A nanobody against the putative mRNA interferase YoeB

The starting design is a nanobody set against the helices and an adjoining strand of a putative mRNA interferase, YoeB, from Bacteroidota. All structures and binding changes described here are computed, not measured.

Target: MDIIYYDEALADIEFWKKSGNKTIQKKIQQLIIAILKDPYEGIGKPEPLKHDLSSLWSRRINREHRIIYQILNDALHIHSLRGHYK

Starting design: QVQLQESGGGLVQAGGSLKLSCTASGLMFFLANMGWFRQIARKKREFVASIRGFSGRTNYLDSVKGRFIISRDDAKNTLYLQMNSLKPEDTAVYYCAAAYRHSGLTGPEEYDYWGQGTQVTVSS

Here is the predicted structure of the unmutated complex.
């Protein structure tokens, strides 16, 4: 399954790399591996976004940050890797 | 700052083998798609091989398929190219490249980060 990072997610990747926060970088890796294994169950408390119009999902990186993603056209689309959905 | 550094190039006789390495820093390597390109003087960079992050799915230039093996070690942030059955036509500067983008990964414009290159010379 291919992984597609949207522009916001690309910026978040650069942010996390610059931060030097190895714990968050490792957690992001673990979450993406888990999503690829099963998009809808696993670590990080996977939840569909209630306000979103359909197929977007969230998993927790930590208390402050989420990964927002969807499966579309047999690919993992990553919308963001920082912050939380309001 | 992303830095990609190739090594392992050199002079080798036709039919021989070389293994190229590319060490990456300044990126989250496990998220990145990686590629090898090569360039002969006065020509455009030619796609050689690519390997995706996570899936490990590979793609090869037809003329190197079966002779070259791309691989990666995410724990060491290192990309490899095992080159077997080398031919004089394989003589080029080999470049390591990285991208987070998903596309076909065969065009040099699809990669955002580049190494400085390592020379491979295959004598007849």
């Amino acid at each position: 399954m291919d992984i597609i990072y949207y522009d916001e997610a690309l910026a978040d990747i650069e942010f996390w790399k610059k931060s030097g926060n190895k714990t968050i970088q490792k957690k992001i890796q673990q979450l993406i591996i888990a999503i690829l294994k099963d998009p809808y169950e696993g670590i990080g408390k996977p939840e569909p976004l209630k306000h979103d119009l359909s197929s977007l999902w969230s998993r927790r990186i930590n208390r402050e940050h989420r990964i927002i993603y969807q499966i579309l056209n047999d690919a993992l689309h990553i919308h963001s890797l920082r912050g939380h959905y309001k | 700052q992303v830095q990609l550094q190739e090594s392992g190039g050199g002079l080798v006789q036709a039919g021989g083998s070389l293994k190229l390495s590319c060490t990456a820093s300044g990126l989250m390597f496990f998220l990145a798609n990686m590629g090898w390109f090569r360039q002969i003087a006065r020509k455009k960079r030619e796609f050689v091989a690519s390997i995706r992050g996570f899936s490990g799915r590979t793609n090869y230039l037809d003329s190197v398929k079966g002779r070259f093996i791309i691989s990666r070690d995410d724990a060491k942030n290192t990309l490899y190219l095992q080159m077997n059955s080398l031919k004089p036509e394989d003589t080029a500067v080999y470049y390591c490249a990285a991208a987070y983008r998903h596309s076909g990964l065969t065009g040099p414009e699809e990669y955002d980060y580049w190494g400085q290159g390592t020379q491979v010379t295959v004598s007849s």

Numbering runs sequentially along each chain. In the binder's CDR1, M28 lies against target I13, K17 and Q25, F30 against Q29, and L31 against I13. In CDR2, F54 meets the hydrophobic target residues I3, I32, I33 and L36, while R52 and R57 form salt bridges with target D2. In CDR3, Y100 rests on target L10 and I13, H102 rests on I4, and Y113 hydrogen-bonds to E14. This design is the first lead, and each replacement is made in the binder that currently leads.

The design with M to T at position 28 shows a large predicted loss in affinity. Methionine reaches across target I13, K17 and Q25, whereas with threonine the model finds no reliable placement for the binder. A short, branched side chain probably cannot span that surface.

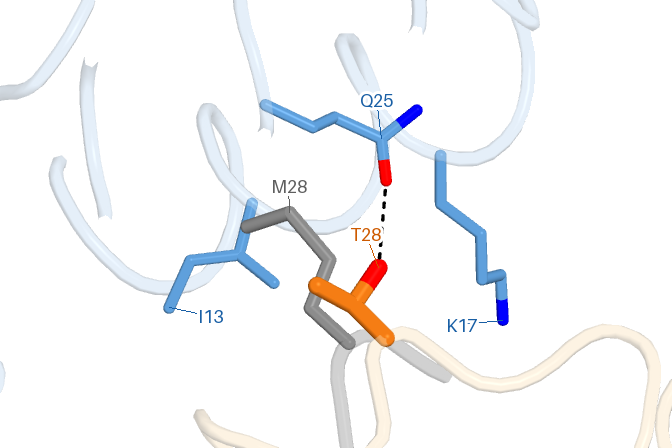
M to T at position 28 beside target I13, K17 and Q25, with the old side chain gray, the new one orange and target residues blue. In every panel, a dashed line is a polar contact in that particular model; some don't hold up in repeat predictions, and the text doesn't count them.

Scoring places E to D at position 109 about level with the current lead. Neither acid keeps contact with the target, and shortening this CDR3 side chain preserves its charge. The starting design remains the lead.

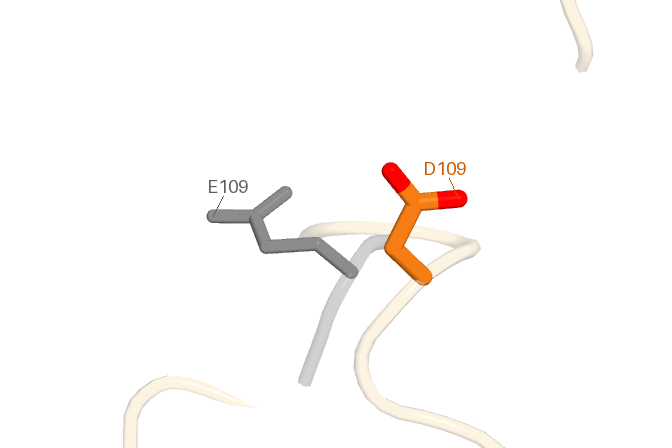
E to D at position 109, with no target residue close enough to draw.

For R to L at position 52 together with Y to V at position 113, we would expect much weaker binding. Leucine cannot make arginine's salt bridge to target D2, nor can valine make tyrosine's hydrogen bond to target E14. No dependable pose emerges, and either replacement, or both, could be responsible.

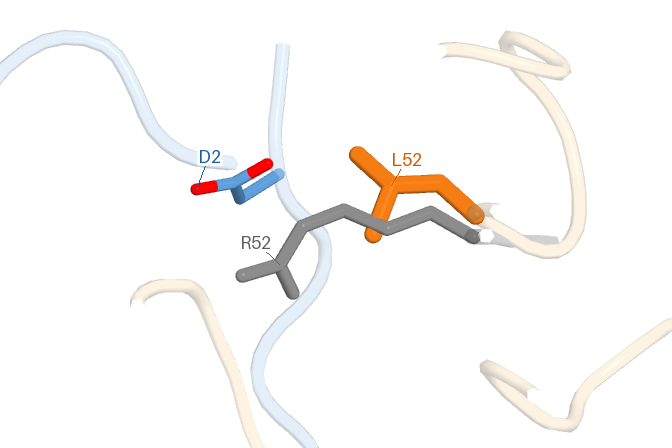
R to L at position 52, with target D2.

Following S to D at position 55, predicted binding is essentially unaltered. Serine only grazes target M1, and aspartate has no lasting partner. Binder F54 also loses its contact with target L36, R57 its salt bridge to D2, and H102 its contact with I4, so these particular interactions may have some slack. The replacement is not kept.

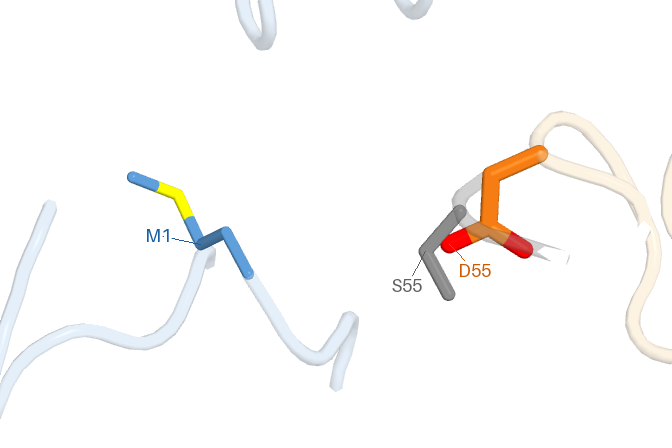
S to D at position 55, with target M1.

The pairing of G to S at position 53 and G to S at position 107 is predicted to be strongly affinity-enhancing. Neither position holds a target contact before or after, so contacts do not explain the gain. Serine allows fewer backbone conformations than glycine and might steady CDR2 or CDR3. Both replacements are carried forward in the new lead.

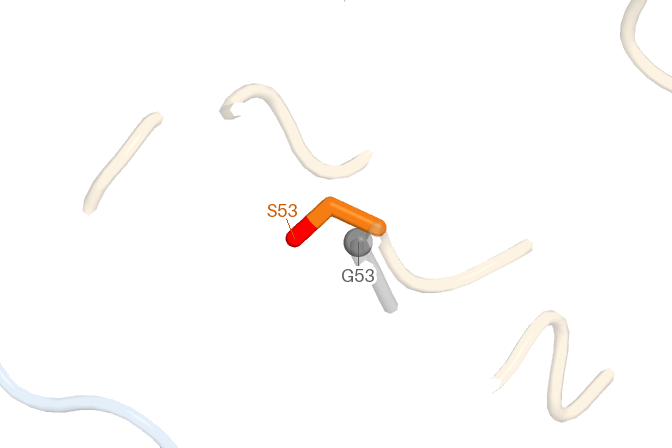
G to S at position 53, with no target residue within drawing range.

The design with L to R at position 27 shows a large computed loss in affinity. Leucine just brushes target K17, and with arginine the binder's placement becomes uncertain. A positive charge near that lysine may be unfavorable, or leucine may help shape CDR1.

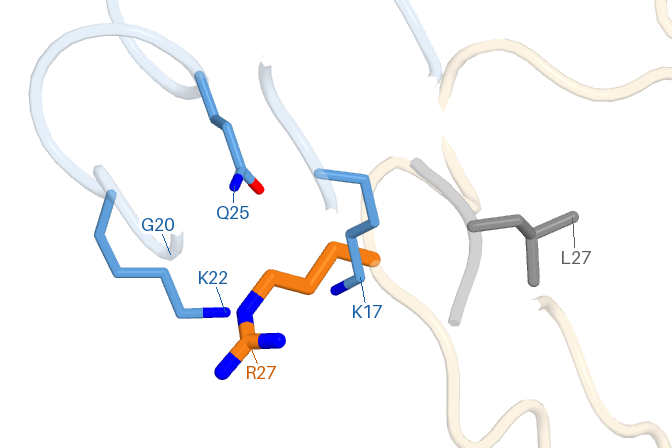
L to R at position 27, laid onto the earlier design's pose, with target K17, G20, K22 and Q25.

Scoring puts F to H at position 30 far below the current lead in predicted binding. Histidine still lies against target Q29 and adds a hydrogen bond to it, while binder M28 and L31 gain contacts with target I28 and I32, respectively. These additions do not account for the loss. Burying a more polar ring may cost more than the new bond repays.

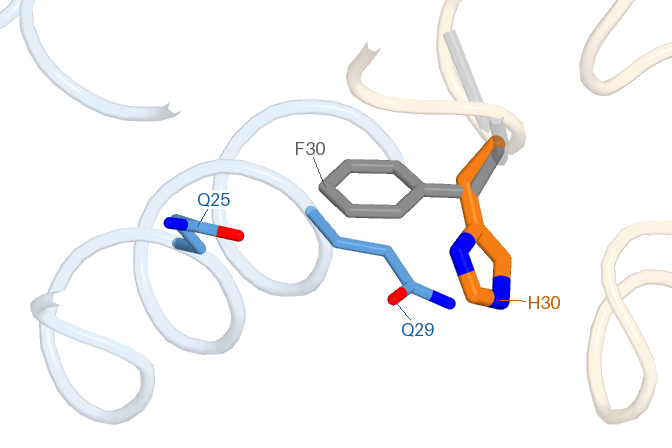
F to H at position 30, with target Q25 and Q29.

For L to Y at position 31, we would expect far weaker binding than the current lead's. Leucine sits against target I13, but the tyrosine design has no trustworthy pose. The larger, rigid ring and its hydroxyl are plausibly a poor fit for a space that suits an aliphatic side chain.

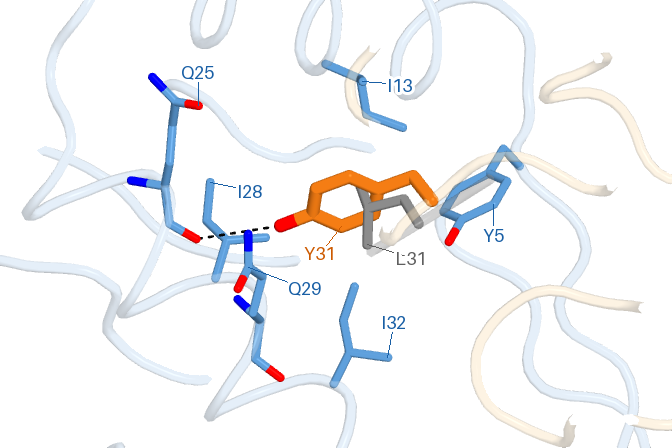
L to Y at position 31, with target Y5, I13, Q25, I28, Q29 and I32.

Following Y to T at position 100, modelled binding is sharply reduced. Tyrosine covers target L10 and I13, whereas threonine scarcely reaches L10. The likely cost is the broad ring face that shields these hydrophobic helix residues from water.

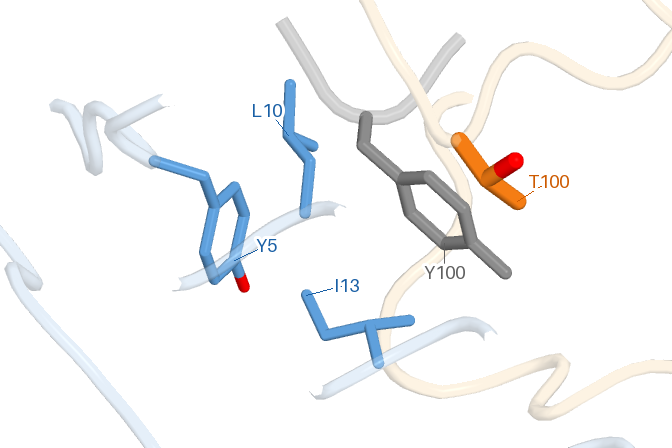
Y to T at position 100, with target Y5, L10 and I13.

The combination of G to F at position 26 and Y to F at position 100 is predicted to be strongly affinity-reducing. F26 presses against target K17, which glycine hardly reaches, and binder Q3 gains a hydrogen bond to that lysine. F100 keeps target L10 and I13 and adds Y5. The extra contacts leave the result unexplained, and the loss of glycine's flexibility cannot be separated from the loss of tyrosine's hydroxyl.

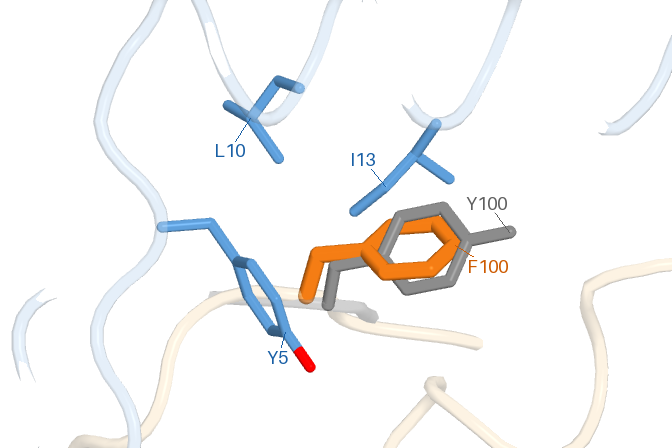
Y to F at position 100, with target Y5, L10 and I13.

The design with S to G at position 103 shows a predicted gain in affinity. Neither residue engages the target, so the cause is presumably indirect. Glycine may let CDR3 turn more easily just after binder H102. This design becomes the current lead.

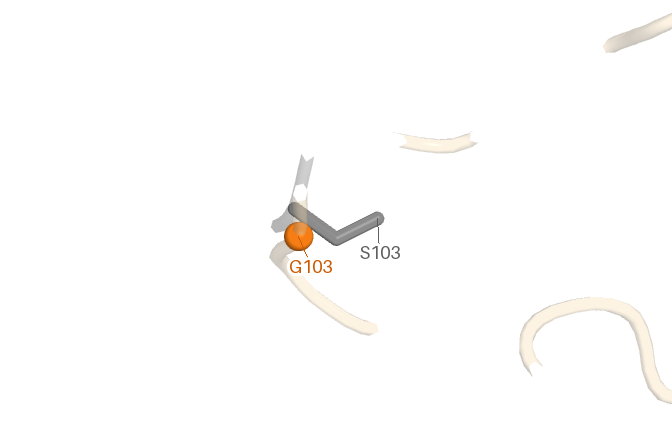
S to G at position 103, with no target residue near enough to show.

Scoring leaves S to G at position 107 with E to D at position 110 roughly level with the current lead. Neither CDR3 position has a stable target contact in either form. Restoring glycine at no evident cost hints that position 53 supplied the earlier paired gain, although the accompanying replacement leaves this uncertain. The lead keeps S107 and E110.

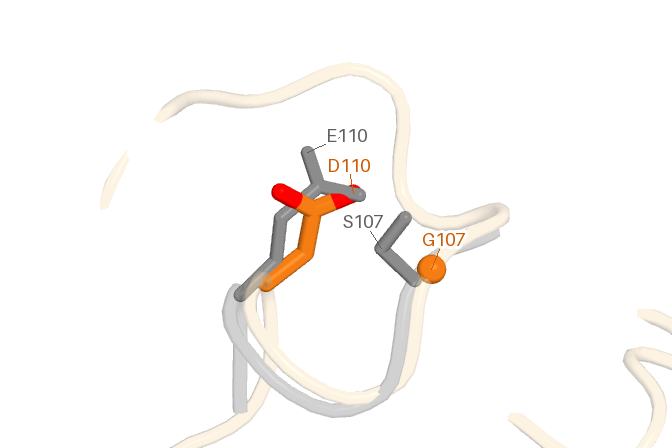
S to G at position 107 and E to D at position 110, with no target residue in range.

For L to W at position 27, the expectation is much weaker binding. Tryptophan makes fuller contact with target K17 than leucine does, and binder R52 regains a salt bridge to target D2 that the lead lacks. Neither explains the decline. Since arginine and uncharged tryptophan both fare badly here, size or the shape of CDR1 is a likelier common cause than charge.

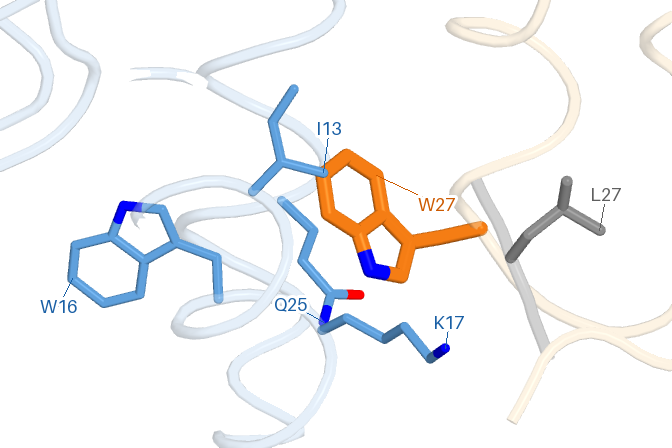
L to W at position 27, with the old binder laid onto the new pose, and target I13, W16, K17 and Q25.

Following H to K at position 102, predicted binding is greatly reduced. Both residues lie against target D2 and I4, so the contact partners give no explanation. Lysine forms no salt bridge with the aspartate, and a compact ring may suit the strand better than a flexible, charged chain.

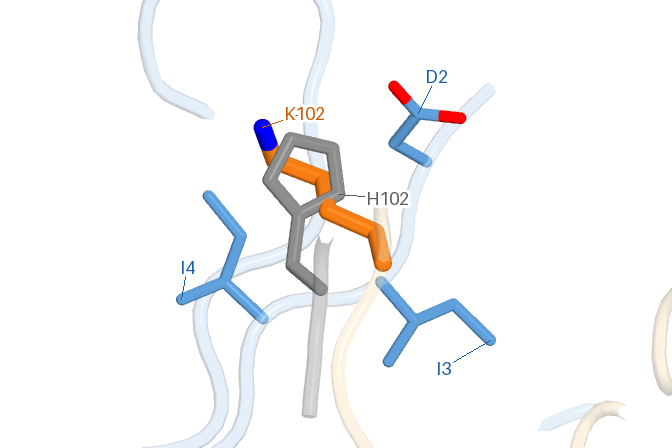
H to K at position 102, with target D2, I3 and I4.

The replacement of F to Y at position 30 is predicted to be affinity-reducing, though less so than histidine was. Tyrosine keeps the contact with target Q29 and adds a hydrogen bond to the backbone of target Q25. Both polar rings thus gain a bond yet fall behind, which suggests a preference for a nonpolar ring.

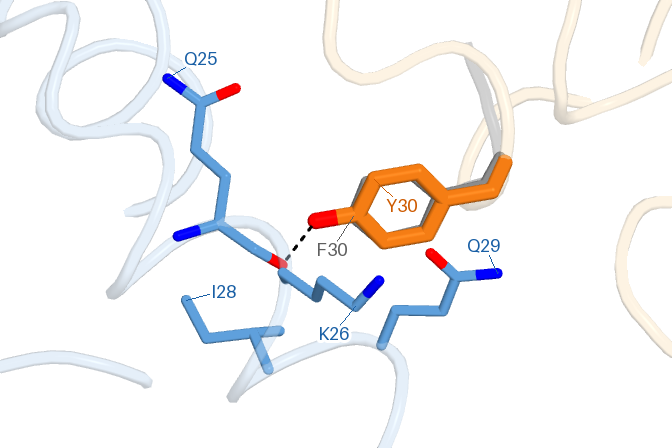
F to Y at position 30, with target Q25, K26, I28 and Q29.

The design with G to P at position 104 shows little change in computed affinity. Neither residue has a persistent target contact, and this stretch of CDR3 apparently tolerates proline's constrained backbone. The lead retains glycine.

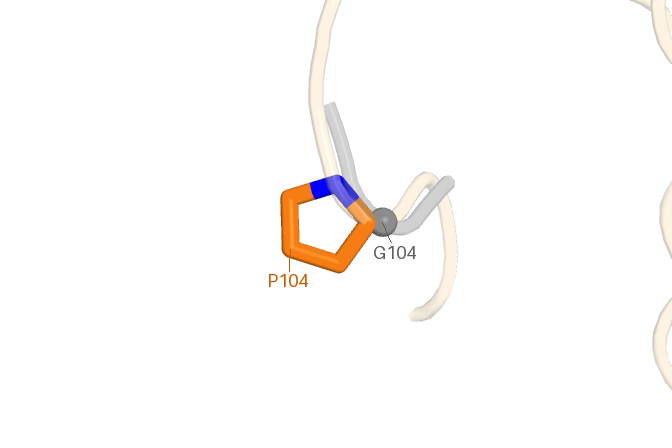
G to P at position 104, with no target residue close enough to draw.

Scoring places A to T at position 99 above the current lead in predicted binding. No steady target contact appears with either residue to explain this. Threonine's branched side chain might brace CDR3 next to binder Y100. The replacement is kept.

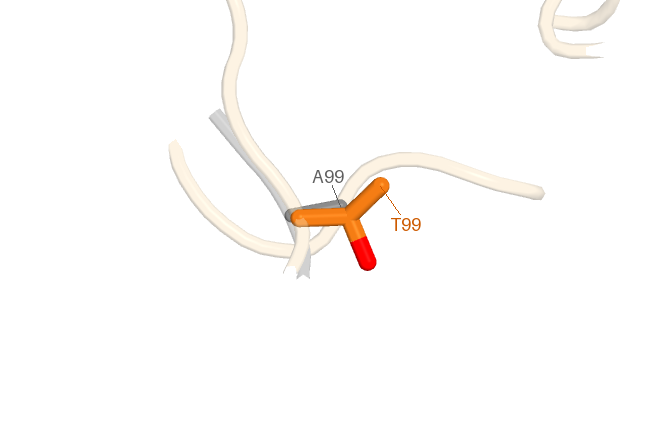
A to T at position 99, with no target residue within drawing range.

This last design is the best overall, with a confidently modelled interface and far stronger predicted binding than the start. It carries G to S at positions 53 and 107, S to G at position 103, and A to T at position 99.

Final design: QVQLQESGGGLVQAGGSLKLSCTASGLMFFLANMGWFRQIARKKREFVASIRSFSGRTNYLDSVKGRFIISRDDAKNTLYLQMNSLKPEDTAVYYCAATYRHGGLTSPEEYDYWGQGTQVTVSS

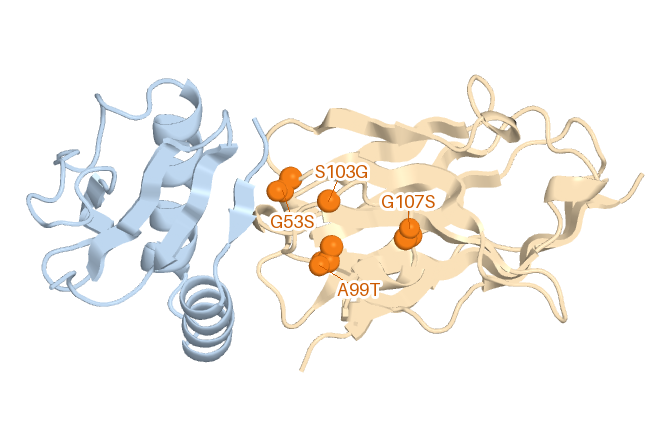
The whole final complex, with the target pale blue, the binder pale orange and the side chains that differ from the start as orange spheres.

Against this target, the predictions favor largely hydrophobic coverage of the helices: long, flexible M28 across target I13, K17 and Q25, nonpolar aromatic F30 on Q29, aliphatic L31 on I13, and broad Y100 over L10 and I13. They also favor histidine over lysine at binder position 102, beside target I4, and leucine at position 27. Binder F54 on the target's I3, I32, I33 and L36 patch, R57 paired with D2, and Y113 bonded to E14 complete the interface, although none is tested alone.

The predictions argue against short side chains at binder positions 28 and 100, bulkier ones at 27 and 31, and polar rings at 30. Extra contacts or hydrogen bonds are no guarantee of improvement. Every predicted gain here comes from keeping the contacting side chains and adjusting small loop residues near them.